# Tuning an antibody Fv against a Chloroflexota ligase domain

The target is an L-amino acid ligase C-terminal domain-containing protein from Chloroflexota, possibly just one domain of it: MILRHAIGEEVQSVERDTYAAGVMMIPIPSAGMLKAVKGVEEAEAVPLITGVEITAQLHHLLVPLPEGASYLGFIFARGDTPEAVEEAIRQAHSRLHFEIRREIPVLSMR

The starting Fv: VH: DVQLKQSGPGLVQPSQSLSITCTVSGFSLSSANMHWVRQSPGKGLEWLGVIYKKGEPHYNAAFISRLTISKDNSKSQVFFKMNSLQANDTGIYYCGRLDNGRGKNYWGQGTSVTVSS VL: DIQMTQTTSSLSASLGDRVTISCRASQDIKKYLNWYQQKPDGTVKLLIYYASSLLSGVPSRFSGSGSGTDYSLTISNLEQEDIATYFCQQEYSTSLTFGGGTKLEIK

Here is the predicted structure of the unmutated complex.
Amino acid sequence: MILRHAIGEEVQSVERDTYAAGVMMIPIPSAGMLKAVKGVEEAEAVPLITGVEITAQLHHLLVPLPEGASYLGFIFARGDTPEAVEEAIRQAHSRLHFEIRREIPVLSMR
Amino acid sequence: DVQLKQSGPGLVQPSQSLSITCTVSGFSLSSANMHWVRQSPGKGLEWLGVIYKKGEPHYNAAFISRLTISKDNSKSQVFFKMNSLQANDTGIYYCGRLDNGRGKNYWGQGTSVTVSS
Amino acid sequence: DIQMTQTTSSLSASLGDRVTISCRASQDIKKYLNWYQQKPDGTVKLLIYYASSLLSGVPSRFSGSGSGTDYSLTISNLEQEDIATYFCQQEYSTSLTFGGGTKLEIK
């Protein structure tokens, strides 16, 4: 899931006539434990990005859709056109790196 | 009223270090990424690096071995230190806020640096 | 690094002319291209961001265009205050780079 309500629904009336807005719900790419998140400040620096929020917690287990029900976070943008907003969001997403460690082996008793 | 004021020595001996302090007013450093750019006769405008609002630096690869950018949010100061200066490092060094998509583009007055041969 | 090339280093034109300054990137920069003006006194200011978005307070005679690797700054109806050097700069990469500049002189 790349974009939900990406265009034109950010504000009530007047501002919708003068700008585009978008959001990406950052998908979990693989199952495992989240060890690190890199590139957040680089992603926030992309022109037109208004925010990058990482909601996933370090050292917690990630479960991708459809089995899971959550995202790594959100990327928000605002600009003059839907195309510029979408490009900004994709650029910001490309700067993020999530270090995900595959399942930790269960030490059966031994 | 945004201001970026730079201080630091203007004449540097070869192989020595350059230190410049950029003092900002009119905004909080905790909400801004701060850039360093130089201008030299031989190379024009050259981006040197940034310190992001949360304190992580990112450097131009050509300078990473001898450049340190840091800051003190409580003093509203950004610090630039470059080691091992040579004659071709002569130029004008600027600090700047380059948040162009938000219309926040502000430059310091520049620090003229001469590396005597 | 992404190289930015302004092949014209110096340009002369008359008051009232329409002037176009070109900038080429070594790879697609997706319109993450800015135009700066540096006055003879050294003062630098942003004119245009994201290839074509005019900064507030910049005269409407300035315009930008382009996509991919090729970008242009156009100054219509040239005025005396437009004597300056114009630089393009990309911010597609986290490592920013500038073009070599185009010095504009008025005959």

The site spans a glutamate-rich helix (Val40 to Ala45), a hydrophobic loop (Val46 to Leu48) and a second helix (Glu83 to Arg95). Numbering is sequential along each chain; binder residues carry VH or VL, and unlabelled residues are the target's. All structures and binding outcomes are computed predictions, not measurements.

## 1. VH p.Tyr52Met

VH Tyr52, in CDR-H2, packs against Glu41 and Glu42. With methionine, predicted binding is sharply reduced. No reliable pose emerges, perhaps because a flexible chain cannot replace a flat ring.

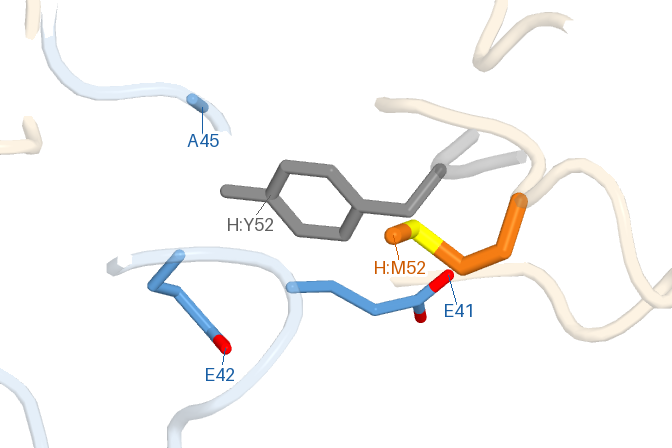
VH p.Tyr52Met overlaid on the parent's pose by Glu41, Glu42 and Ala45, with the old side chain gray, the new orange and the target blue. Only one of the repeated predictions is pictured each time, with dashes for its possible hydrogen bonds; the description keeps to bonds found in a majority of the models.

## 2. VH p.Tyr52Gly

Glycine removes the side chain lying against those two glutamates. This mutant is expected to be a far weaker binder. Its placement is uncertain, plausibly from lost packing and a looser backbone.

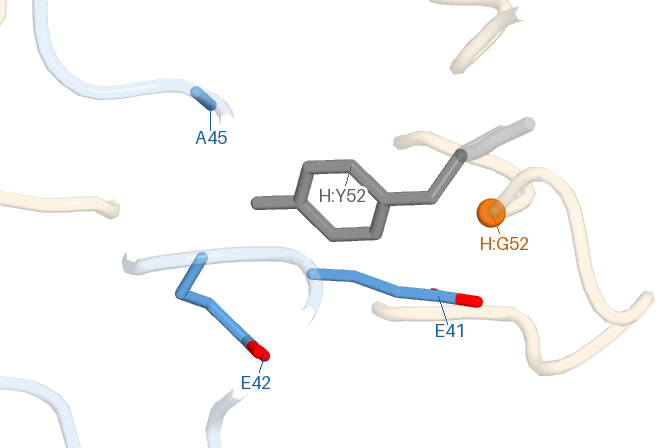
VH p.Tyr52Gly near Glu41, Glu42 and Ala45.

## 3. VL p.Tyr32Phe

VL Tyr32, in CDR-L1, touches Val46, Pro47, Glu87 and Gln91. Predicted binding is improved, and this becomes the parent sequence. Phenylalanine keeps those contacts and adds Ala88, while VL Ser53 gains a hydrogen bond to Asp80. Dropping the hydroxyl probably suits this partly hydrophobic patch.

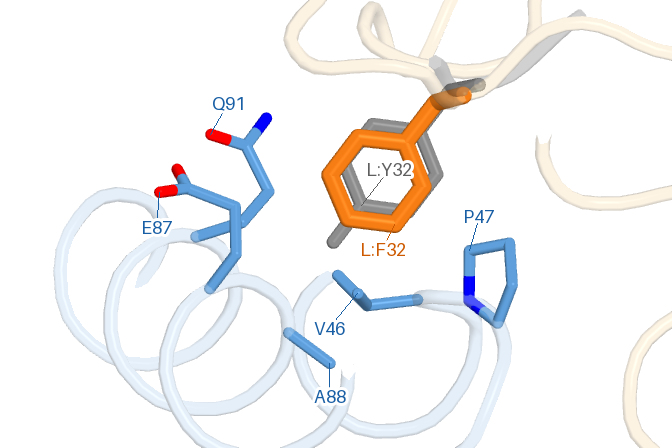
VL p.Tyr32Phe among Val46, Pro47, Glu87, Ala88 and Gln91.

## 4. VL p.Thr94Tyr

VL Thr94, in CDR-L3, rests against Glu42 and Arg95. The mutant is predicted to bind more weakly. Tyrosine retains only Arg95, and VL Phe32 loses Val46, suggesting that the extra bulk shifts the fit.

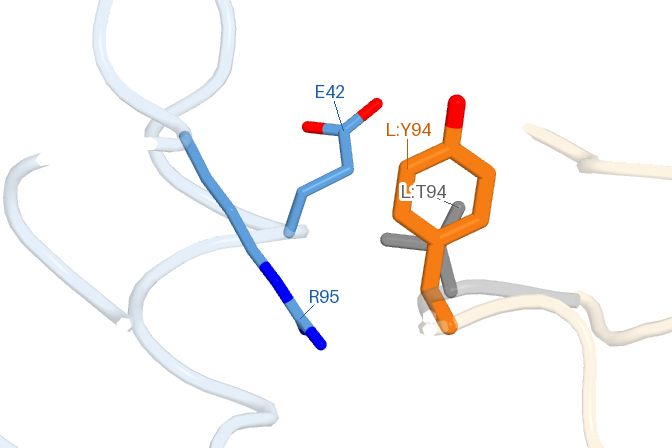
VL p.Thr94Tyr beside Glu42 and Arg95.

## 5. VH p.Lys54Gln and p.Gly101Tyr

VH Lys54 packs against Glu41 and makes a backbone hydrogen bond to it; VH Gly101, in CDR-H3, grazes Leu48. Together, the changes reduce predicted binding.

Glutamine keeps the packing but not the bond, and VL Phe32 loses Val46. The new tyrosine reaches Pro47 and Leu48, and VL Tyr92 adds a hydrogen bond to Gln91. Either lost charge or added bulk could be responsible.

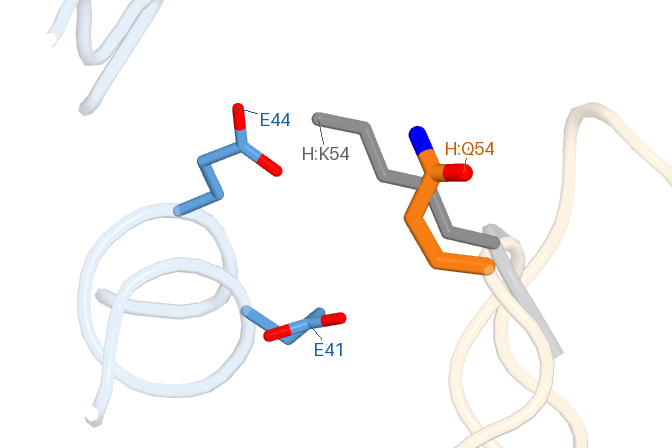
VH p.Lys54Gln near Glu41 and Glu44.

## 6. VL p.Lys30Leu and p.Phe32Tyr

VL Lys30 lies against Glu87, and VL Phe32 bridges the loop and second helix. A much weaker binder is expected, with no dependable pose. The starting Fv docks with VL Tyr32, so losing lysine beside an acidic residue may add to the cost of the reversion.

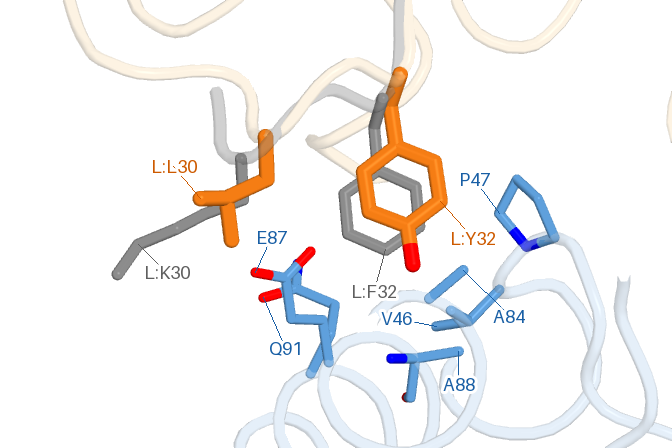
VL p.Lys30Leu and p.Phe32Tyr with Val46, Pro47, Ala84, Glu87, Ala88 and Gln91.

## 7. VH p.Glu56Asp and p.Arg102Glu

VH Glu56 brushes Glu41, while VH Arg102 hydrogen-bonds to the Ile49 backbone. Predicted binding is essentially unchanged, so the parent sequence stays.

Aspartate packs against Glu41 and forms a backbone hydrogen bond, but brings like charges together; VH Glu102 has no lasting contact. VH Tyr52 picks up Ala45, and VH Lys54 forms a salt bridge with Glu44. Gains and losses may cancel.

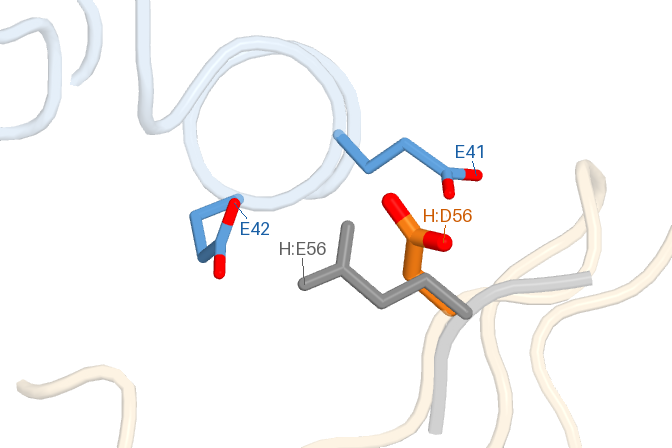
VH p.Glu56Asp beside Glu41 and Glu42.

## 8. VH p.Tyr52Lys

A positive charge replaces the ring contacting Glu41 and Glu42. The mutant is predicted to bind far more weakly. It finds no convincing pose, suggesting that complementary charge cannot substitute for the ring's shape.

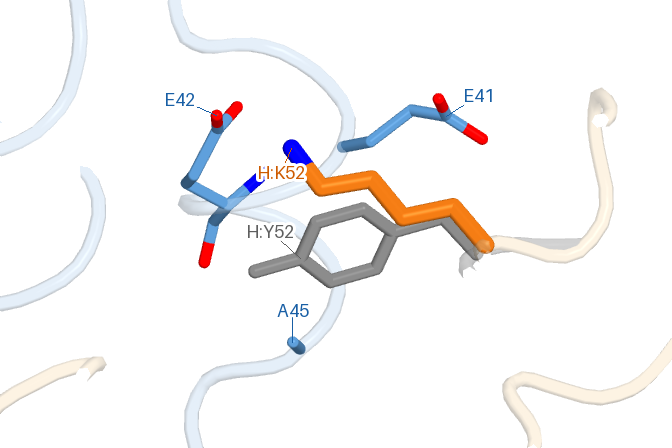
VH p.Tyr52Lys overlaid on the parent's pose by Glu41, Glu42 and Ala45.

## 9. VH p.Gly55Arg and VL p.Tyr92Val

VH Gly55 skims Glu41; VL Tyr92 packs against Gln91 and makes backbone hydrogen bonds to Gln91 and Arg95. Predicted binding stays about level, and neither change is kept. Arginine finds no stable partner. Valine loses the packing but preserves both bonds, so the backbone may matter most there.

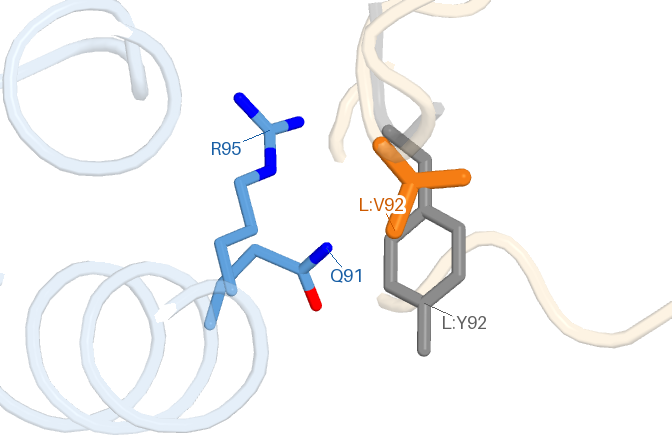
VL p.Tyr92Val with Gln91 and Arg95.

## 10. VL p.Glu91Ser

VL Glu91, in CDR-L3, touches Pro47 and makes a backbone hydrogen bond to Arg95. Serine leaves predicted binding about the same and is not adopted. Both contacts survive, so neither appears to need the carboxylate.

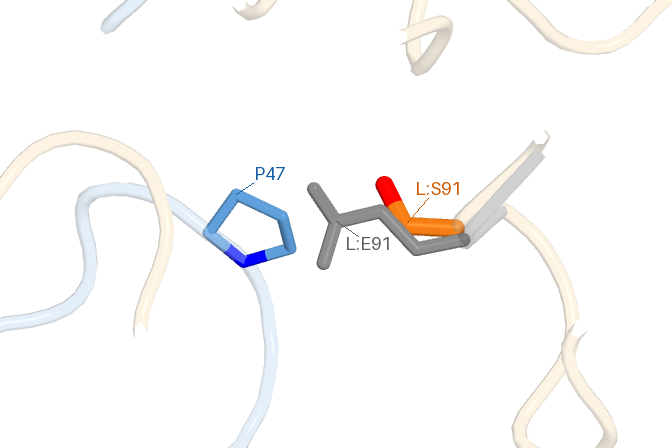
VL p.Glu91Ser beside Pro47.

## 11. VH p.Tyr52Ile

Isoleucine puts a branched hydrophobic group where tyrosine meets Glu41 and Glu42. Predicted binding is greatly reduced. The complex cannot be modelled with confidence; hydrophobicity alone seems insufficient.

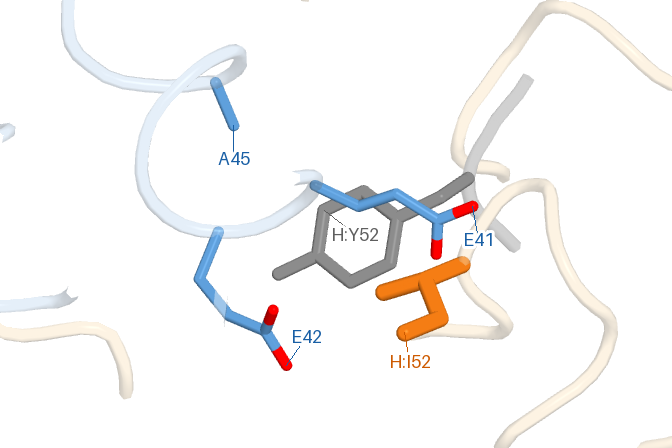
VH p.Tyr52Ile near Glu41, Glu42 and Ala45.

## 12. VH p.Arg102His

VH Arg102 reaches the Ile49 backbone. This mutant is expected to bind about as well as the parent sequence, which is retained. Histidine keeps the hydrogen bond and adds packing on Leu48. Taken with mutant 7, this suggests a tolerant position.

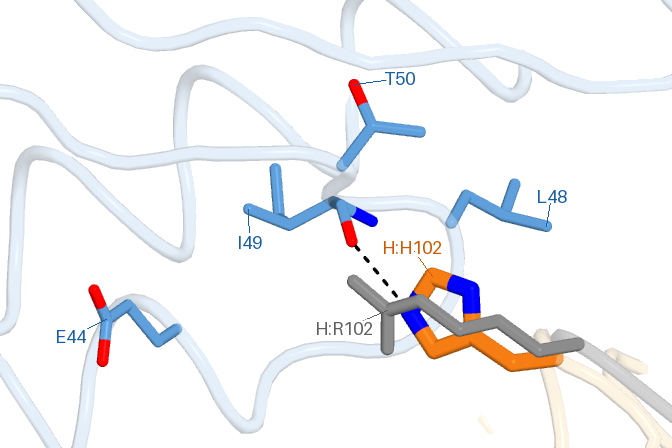
VH p.Arg102His with Glu44, Leu48, Ile49 and Thr50.

## 13. VH p.Lys54Arg and p.Glu56Ser

VH Lys54 engages Glu41 through packing and a backbone hydrogen bond, while VH Glu56 hardly reaches it. The pair is predicted to bind more tightly and becomes the parent sequence.

Arginine keeps lysine's contacts and forms a salt bridge with Glu44. Serine makes backbone and side-chain hydrogen bonds to Glu41, and VH Tyr52 gains Ala45. A more positive CDR-H2 probably suits this acidic helix, though neither change is tested alone.

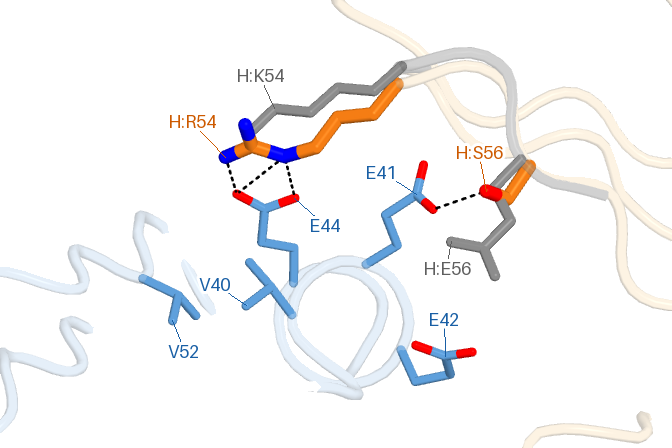
VH p.Lys54Arg and p.Glu56Ser with Val40, Glu41, Glu42, Glu44 and Val52.

## 14. VH p.Tyr52Lys and VL p.Lys31Arg

VH Tyr52 now covers Glu41, Glu42 and Ala45, and VL Lys31 forms a salt bridge with Glu83. The result is expected to be a far weaker binder.

VH Lys52 touches Glu41 and pairs with Glu42 but misses Ala45. VL Arg31 holds no steady contact, and VH Ser56 loses its backbone bond to Glu41. Mutant 8 suggests that losing tyrosine could suffice, though the VL change may contribute.

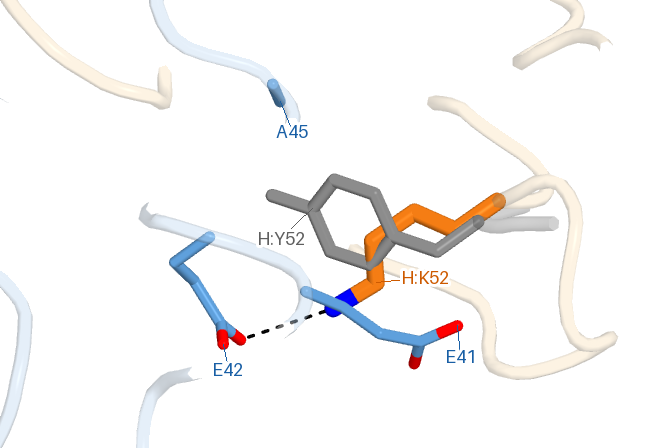
VH p.Tyr52Lys against Glu41, Glu42 and Ala45.

## 15. VL p.Glu91Asn

In the current parent sequence, VL Glu91 simply packs against Pro47. Asparagine improves predicted binding and is kept. It still touches Pro47, and VH Lys53 gains packing on Glu44. These contacts do not clearly explain the gain, and charge removal alone seems incomplete, since serine made no difference in an earlier parent.

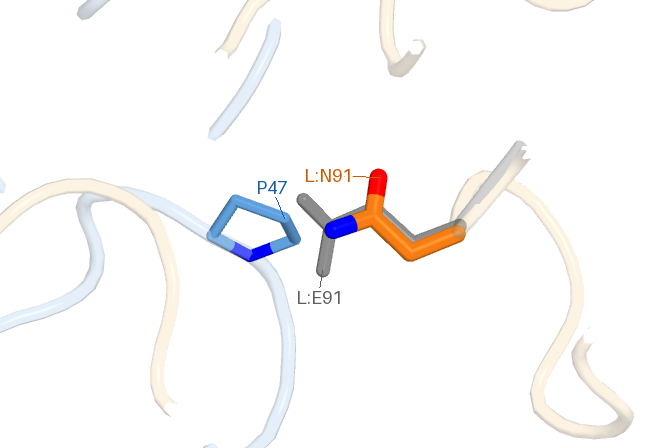
VL p.Glu91Asn beside Pro47.

## What this target wants

Mutant 15 is the best design, combining VH p.Lys54Arg and p.Glu56Ser with VL p.Tyr32Phe and p.Glu91Asn. It has a confidently modelled interface and is predicted to bind far more tightly than the starting Fv.

Its sequence: VH: DVQLKQSGPGLVQPSQSLSITCTVSGFSLSSANMHWVRQSPGKGLEWLGVIYKRGSPHYNAAFISRLTISKDNSKSQVFFKMNSLQANDTGIYYCGRLDNGRGKNYWGQGTSVTVSS VL: DIQMTQTTSSLSASLGDRVTISCRASQDIKKFLNWYQQKPDGTVKLLIYYASSLLSGVPSRFSGSGSGTDYSLTISNLEQEDIATYFCQQNYSTSLTFGGGTKLEIK

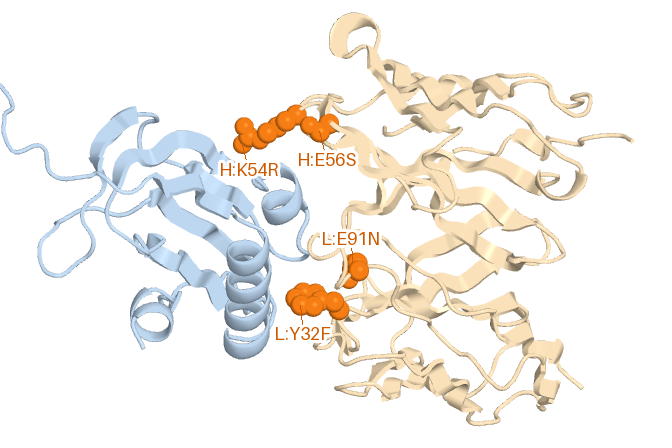
The final complex, with the target pale blue, the binder pale orange and changed side chains as orange spheres.

Against the acidic helix, the predictions favor tyrosine at VH 52, with arginine at VH 54 reaching Glu44 and a small, neutral hydrogen-bonding residue at VH 56 facing Glu41. Between the loop and second helix, they favor phenylalanine at VL 32 and asparagine at VL 91, alongside lysine at VL 30 and compact threonine at VL 94. VL 92 seems to work mainly through its backbone, and VH 102 appears forgiving.

Above all, the predictions argue against replacing VH Tyr52 with a non-aromatic residue, even an attractively charged one. They also disfavor a bulky ring at VL 94 and, less certainly, removing positive charge from VH 54 or VL 30.